# Fitting a nanobody to a carrier domain

A leucine on one of the target's loops sits at the heart of this binding site, ringed by hydrophobic side chains from the starting nanobody. The target is a carrier domain-containing protein from Streptosporangiales, possibly just one domain of it.

Target sequence: MTELTQRLVAFIQDNLVLDGDDIKVDETTPLLVSGLLDSLRTARLLNFLRKDVGVPVPAAKLDPENFKDVATIVAMVRELESV

Starting nanobody: EVQLVESGGRLVRTGGSLRLSCAASGLTFGFYISSWFRQAPGKEREVVADIDSEDDSTWHADFVKGRFTISRDNAKNTVYLQMNSLKPEDTAVYYCARFEFSPGDIYKHWGQGTQVTVSS

Backbone model:
Amino acid sequence: MTELTQRLVAFIQDNLVLDGDDIKVDETTPLLVSGLLDSLRTARLLNFLRKDVGVPVPAAKLDPENFKDVATIVAMVRELESV
Amino acid sequence: EVQLVESGGRLVRTGGSLRLSCAASGLTFGFYISSWFRQAPGKEREVVADIDSEDDSTWHADFVKGRFTISRDNAKNTVYLQMNSLKPEDTAVYYCARFEFSPGDIYKHWGQGTQVTVSS
Repeated sequence: MTELTQRLVAFIQDNLVLDGDDIKVDETTPLLVSGLLDSLRTARLLNFLRKDVGVPVPAAKLDPENFKDVATIVAMVRELESV
Repeated sequence: EVQLVESGGRLVRTGGSLRLSCAASGLTFGFYISSWFRQAPGKEREVVADIDSEDDSTWHADFVKGRFTISRDNAKNTVYLQMNSLKPEDTAVYYCARFEFSPGDIYKHWGQGTQVTVSS
């Protein structure tokens, strides 16, 4: 598990799964289809990527397939960094 | 249902400035991203700039950085693109878009586009 993966899993676990601590987030936990990513939580995730990770996500990448789970988000971020 | 209408596109000379507007009608609940894209003849549509609805954080593509600025006026439900130091390469149809996030999907709304033409 990469450092970015660990940071994202921790961020989601600590900041987006506030009620119902029954859920253990890992890199394959469904985020979008499970409803874990709603409007507000997606805003917080995008801000985390921009401010803490330093990789802003352009609108061209705003597709459901890019937000499936943490592993998918990490792949998207790495693609954005390589440009 | 959100409807987006762009305005302000016209013919300008190289080095000139132009401000595009995107008026939104209808209600958007929650977080969204507003964007400008452009499409030149024979080219694929490309993202120009984004602004989020929460804290007005912006992103600009490298090919317009320093020349174009996206902004919004929440009271008027309107998004702007200030375009300075225009070049012939900026000639395109400019589209505004809104990306709405809901559980399970990202909804995309597009305007009809406004033509910007930059002459030598």

Every structure and effect on binding here comes from computation rather than experiment. Each mutant is built on, and compared with, the incumbent: the best design so far. Numbering runs sequentially along each chain, without an antibody scheme, making that target leucine Leu62.

## 1. What does Ser57Val do in the binder's CDR2 loop?

Prediction: The replacement is expected to be deleterious. Serine both touches the target's Arg50 and hydrogen-bonds to it. Valine keeps the contact but has no hydroxyl for the bond, a plausible cost in this setting.

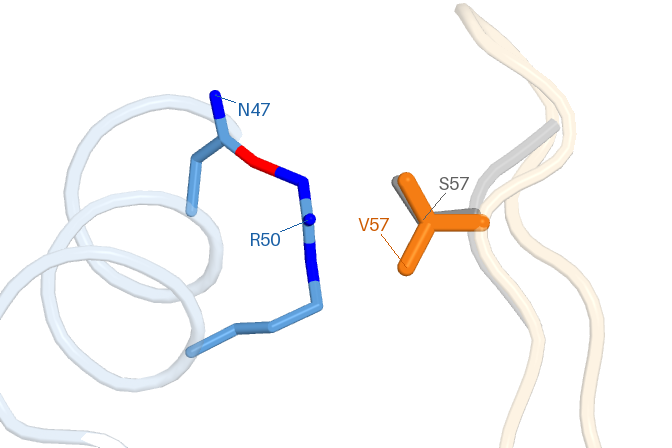
Ser57Val, with the old side chain gray, the new one orange and target residues Asn47 and Arg50 blue. In every panel, a dashed line is a polar contact in that particular model; a bond that most other predictions lack is treated as absent in the text.

## 2. How does Asp50His fare in CDR2?

Prediction: It comes out strongly deleterious. Aspartate lies against the target's Pro58 and Ala59, hydrogen-bonding to the Ala59 backbone. Histidine yields no reliable model of the complex, perhaps because its ring cannot reproduce that close polar fit.

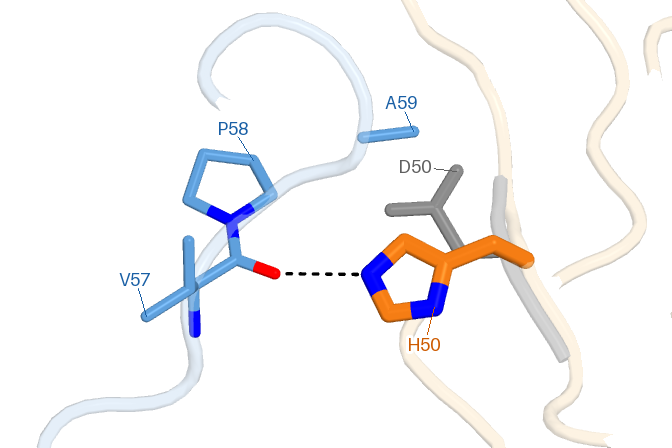
Asp50His beside target residues Val57, Pro58 and Ala59.

## 3. What about Phe31Tyr in CDR1?

Prediction: This replacement is predicted to be beneficial, and the mutant becomes the incumbent. Tyrosine retains the backbone hydrogen bond to target Ser39 and the packing against Ser39, Ala43 and Leu46, while also reaching Thr42. Binder Phe101 gains target Leu46, though binder Asp50 leaves Pro58. Fuller coverage of the target helix may explain the gain.

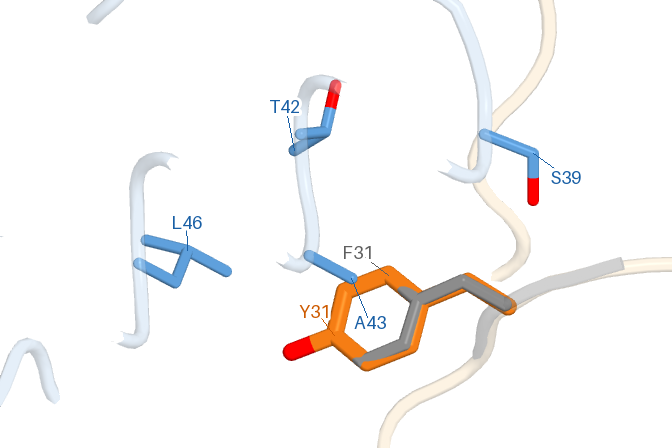
Phe31Tyr with target residues Ser39, Thr42, Ala43 and Leu46.

## 4. What happens with Tyr31Ser, Ser57Phe and Lys108Leu?

Prediction: Together they are strongly deleterious in the model. Binder Ser31 reaches only target Ser39, and Phe57 trades target Arg50 for Leu40, Ala43 and Arg44. In CDR3, Leu108 gives up lysine's salt bridge to target Asp63. The nanobody shifts, losing its framework contacts with target Ala60, and no single replacement can be blamed.

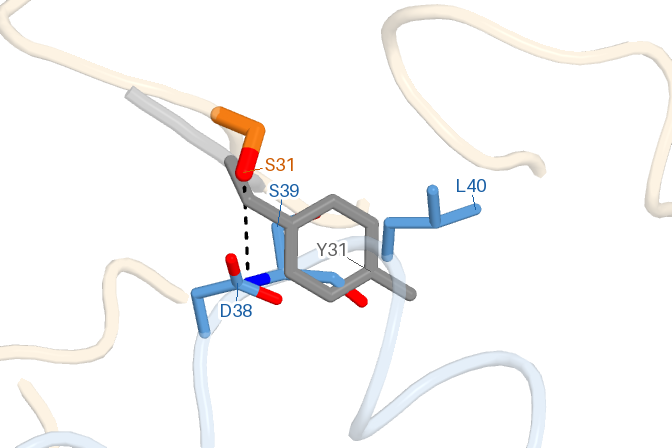
Tyr31Ser near target Asp38, Ser39 and Leu40, with the old binder overlaid on the new pose.

## 5. What does Phe101Tyr do in CDR3?

Prediction: The computed effect is strongly deleterious. Phenylalanine nestles among the target's Thr42, Leu46 and Leu62, whereas the tyrosine mutant cannot be placed with confidence. A hydroxyl may be costly to bury on this largely nonpolar surface.

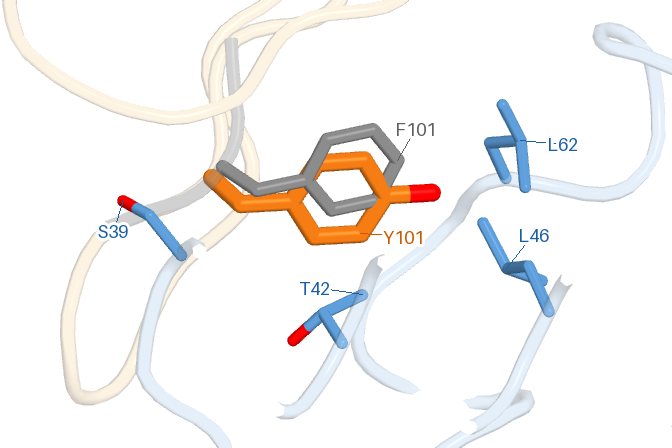
Phe101Tyr with target residues Ser39, Thr42, Leu46 and Leu62.

## 6. How do Asp55Gly, Ser102Thr and Lys108Arg combine?

Prediction: The mutant is predicted to be strongly deleterious. Glycine removes CDR2's salt bridge to target Arg50. In CDR3, Thr102 still grazes target Leu32 and Leu37, and Arg108 preserves the Asp63 bridge. Binder Tyr31 and Ser57 also lose packing. Asp55Gly is a natural suspect, but is never tested alone.

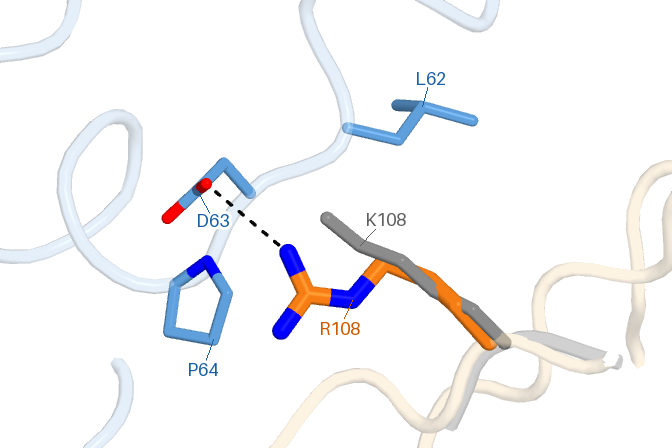
Lys108Arg beside target residues Leu62, Asp63 and Pro64.

## 7. What follows from Phe99Ile in CDR3?

Prediction: A beneficial effect is expected, and Ile99 joins Tyr31 in the incumbent. Phenylalanine touches target Ala59 and Leu62, isoleucine only Leu62. Binder Lys108 gains a hydrogen bond to the Leu62 backbone, while Tyr31 and Phe101 shed some packing. The smaller side chain may fit more comfortably, though the contacts do not clearly explain the gain.

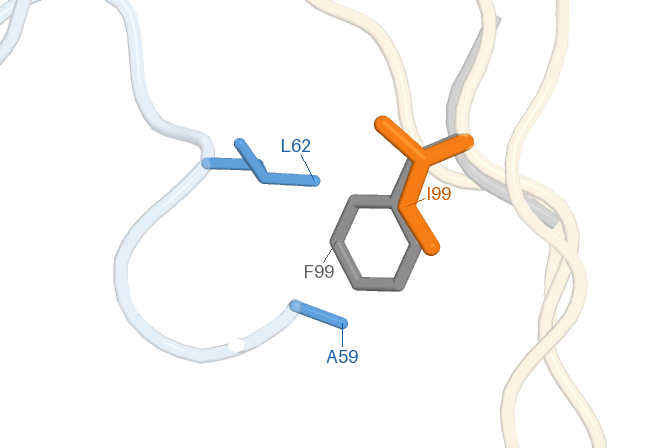
Phe99Ile with target residues Ala59 and Leu62.

## 8. And Ile99Trp?

Prediction: Tryptophan is modelled as strongly deleterious. Where isoleucine rests on target Leu62, the double ring leaves no dependable binding arrangement. Isoleucine's advantage over both aromatic residues suggests that space is limited.

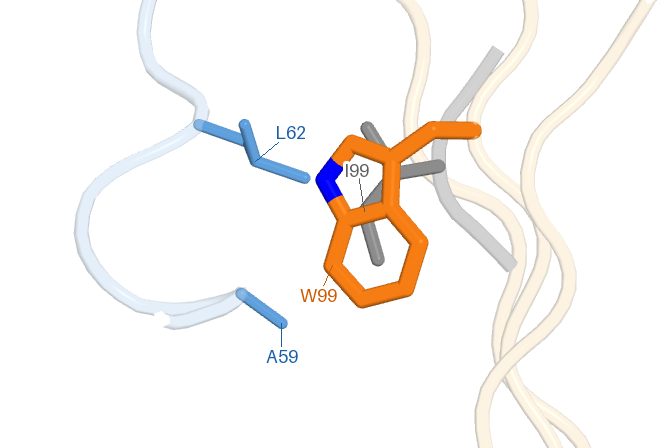
Ile99Trp with target residues Ala59 and Leu62.

## 9. What does Phe101Tyr do alongside Ile99?

Prediction: Again, it is predicted to be strongly deleterious. Tyrosine keeps phenylalanine's contact with target Thr42 and adds Ser39. However, binder Ser57 loses its packing against Arg50, and binder Lys108 its hydrogen bond to Leu62. Accommodating the hydroxyl may disturb the wider interface.

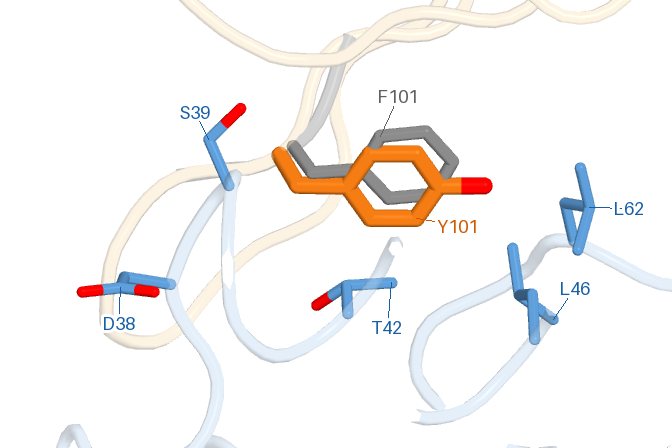
Phe101Tyr among target residues Asp38, Ser39, Thr42, Leu46 and Leu62.

## 10. What about Asp50Leu, Ser57Glu and Phe101Asn?

Prediction: The combination comes out strongly deleterious, with no trustworthy pose. It removes the carboxylate bonded to target Ala59, the hydroxyl bonded to Arg50 and the ring against Thr42. Any of these losses could contribute.

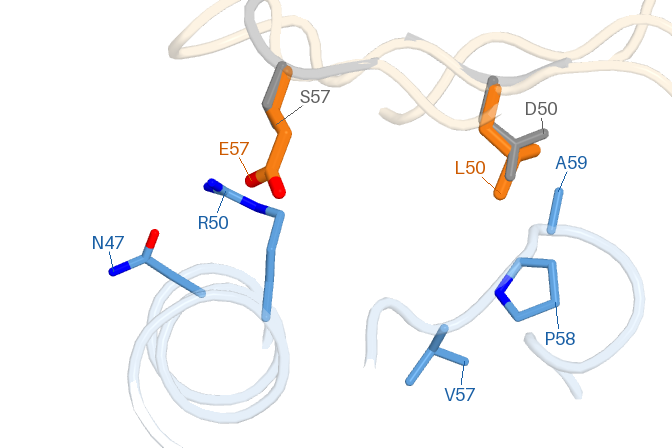
Asp50Leu and Ser57Glu, overlaid on the earlier pose, near target Asn47, Arg50, Pro58 and Ala59.

## 11. How does Pro103Arg fare in CDR3?

Prediction: It is predicted to be neutral, so the incumbent stays. Proline touches target Asp38; arginine instead touches Gly35 and approaches the target's similarly charged Arg41. Binder Phe101 regains Leu46. Small gains and costs may cancel.

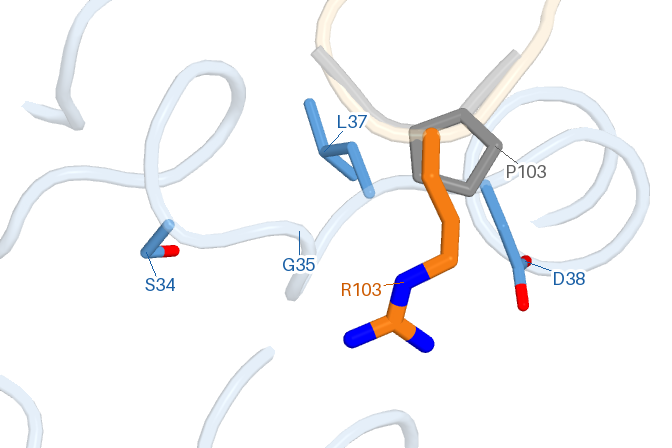
Pro103Arg beside target residues Ser34, Gly35, Leu37 and Asp38.

## 12. What do Ser57Val, Ser102Thr and Pro103Arg do together?

Prediction: The expected effect is neutral, and none is kept. Target Arg50 loses its hydrogen bond with binder position 57 and its salt bridge with Asp55. Binder Thr102 remains peripheral, Arg103 contacts target Gly35 and Asp38, and Gly104 switches its backbone hydrogen bond from target Leu32 to Leu37. The CDR3 adjustments may offset the CDR2 losses.

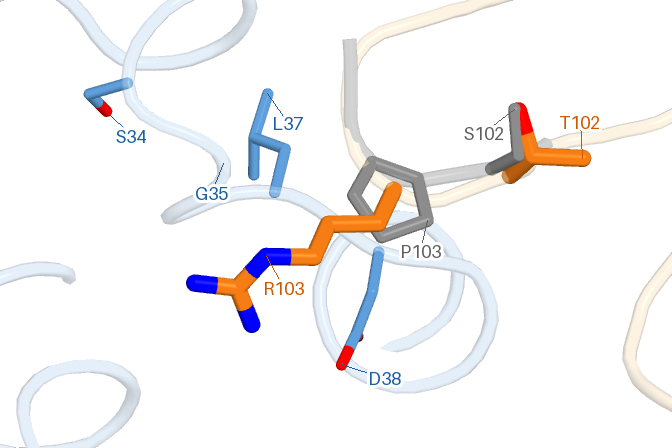
Pro103Arg and Ser102Thr near target Gly35, Leu37 and Asp38.

## 13. What about Ser102Thr, Pro103Arg and Tyr107Leu?

Prediction: This CDR3 trio is predicted to be beneficial, and all three enter the incumbent. Thr102 only brushes the target, Arg103 contacts target Gly35 and Asp38, and neither tyrosine nor leucine at 107 makes lasting contact.

Elsewhere, binder Tyr31 recovers target Thr42, and Phe101 gains Leu46 plus a backbone hydrogen bond to Ser39. Binder Gly104 bonds to Leu37 in place of Leu32, while Lys108 loses its Leu62 bond. Leu107 might reshape the loop indirectly, but no mutant isolates it.

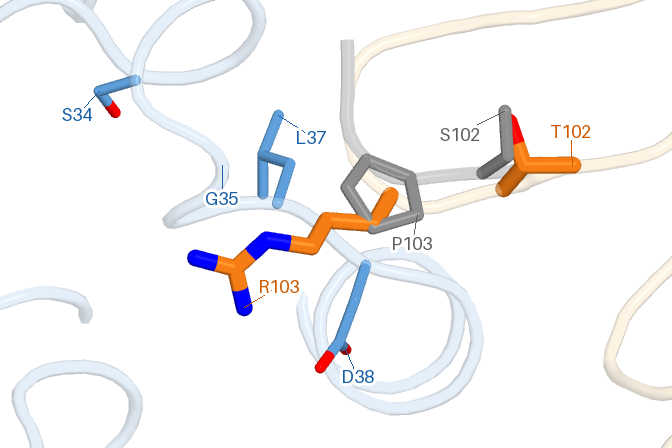
Pro103Arg and Ser102Thr with target Ser34, Gly35, Leu37 and Asp38.

## 14. What does Arg103Thr change?

Prediction: The replacement is computed to be neutral and is not adopted. Threonine keeps the contacts with target Gly35 and Asp38 without bringing positive charge near Arg41. Arginine's charge therefore seems to matter little overall.

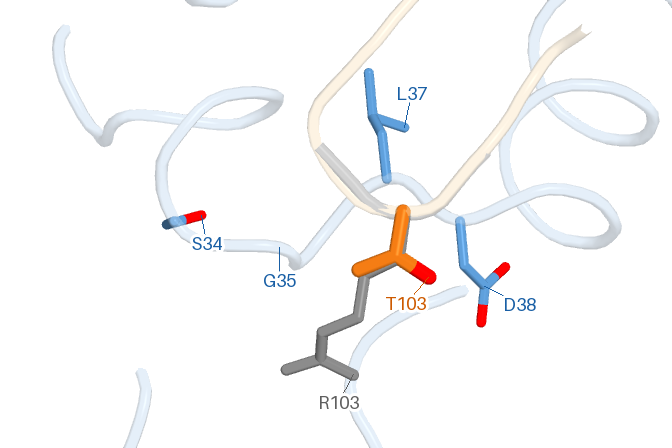
Arg103Thr near target Gly35, Leu37 and Asp38.

## 15. How do Glu54Leu, Ile99Phe and Leu107Pro fare?

Prediction: The mutant is expected to be deleterious. Position 54 in CDR2 still skims target Ala43, Phe99 adds Ala59 to its Leu62 contact, and position 107 stays off the interface. Binder Tyr31 loses Thr42, Arg103 loses Asp38, and Gly104 loses its Leu37 bond. Undoing Phe99Ile probably contributes, and proline may constrain CDR3.

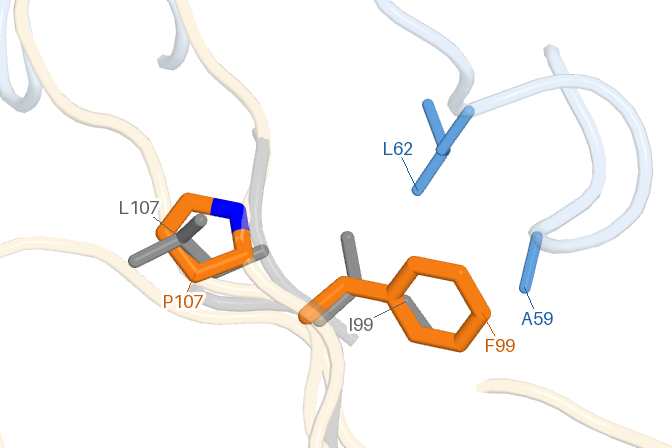
Ile99Phe and Leu107Pro, with target residues Ala59 and Leu62.

## 16. What does Phe29Ser do in CDR1?

Prediction: A neutral result leaves the incumbent in place. Neither residue steadily touches the target, which probably explains why such a large chemical change makes so little computed difference.

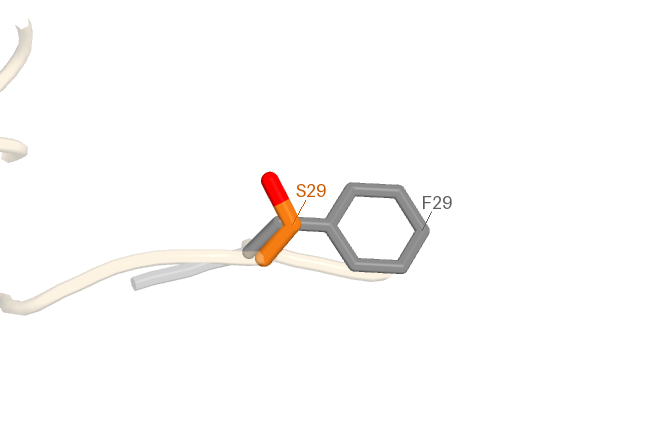
Phe29Ser, with no target residue close enough to draw.

## 17. What about Arg103Tyr?

Prediction: Tyrosine is predicted to be deleterious. It keeps target Gly35 but loses Asp38, and neighbouring binder Gly104 loses its backbone bond to target Leu37. A bulky, rigid ring may suit this loop less well than proline, threonine or flexible arginine.

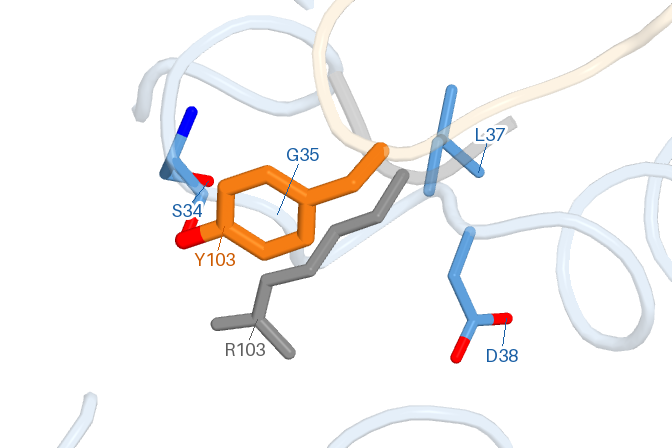
Arg103Tyr near target Gly35, Leu37 and Asp38.

## 18. How do Phe29Ser, Glu54Leu and Lys108Gln combine?

Prediction: They are modelled as neutral and are not carried forward. Binder position 29 remains out of contact, and 54 still grazes target Ala43. Gln108 exchanges the salt bridge to target Asp63 for a hydrogen bond to the Leu62 backbone, which may compensate. Binder Tyr31 and Ile106 lose some packing.

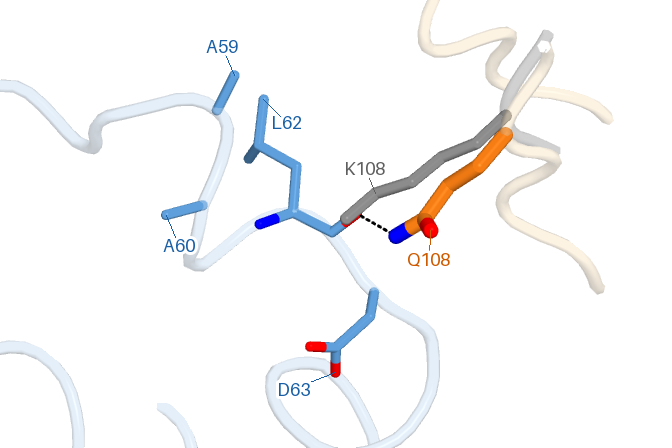
Lys108Gln with target residues Ala59, Ala60, Leu62 and Asp63.

## What this target wants from a binder

The best design is mutant 13, carrying Phe31Tyr, Phe99Ile, Ser102Thr, Pro103Arg and Tyr107Leu. Its interface is confidently modelled and predicted to be far better than the starting one.

Final sequence: EVQLVESGGRLVRTGGSLRLSCAASGLTFGYYISSWFRQAPGKEREVVADIDSEDDSTWHADFVKGRFTISRDNAKNTVYLQMNSLKPEDTAVYYCARIEFTRGDILKHWGQGTQVTVSS

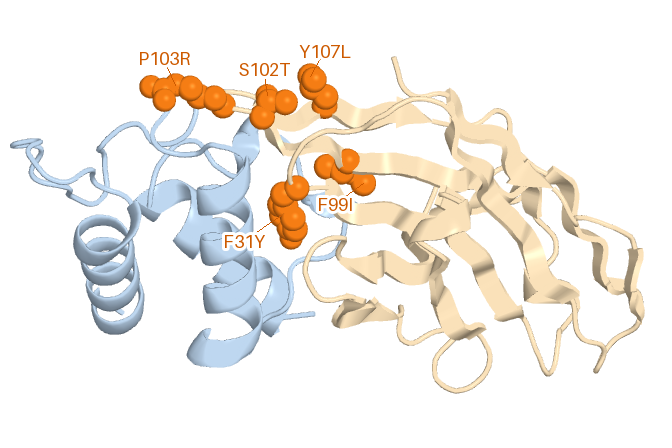
The final complex, with the target pale blue, the binder pale orange and side chains that differ from the start as orange spheres.

The predictions favor a closely fitted hydrophobic centre. Binder Tyr31 and Phe101 cover the target helix around Thr42 and Leu46, while Ile33, Ile99 and Ile106 join Phe101 around target Leu62. Binder Phe37, Val47 and Trp59, never varied, extend the packing along target Pro56 to Ala60.

Around that centre, they favor keeping small polar side chains in CDR2: Asp50 for the target's Ala59 backbone, and Asp55 and Ser57 facing its Arg50. Binder Lys108 pairs with target Asp63, though glutamine is tolerated in one combination. Position 103 accepts arginine or threonine, and position 29 appears not to need its ring.

The replacements to avoid, by these predictions, are histidine at binder position 50, valine alone at 57, tryptophan at 99, and tyrosine at 101 or 103. The same added hydroxyl is favored at 31 and strongly disfavored at 101, so each ring needs to be matched to its own surroundings.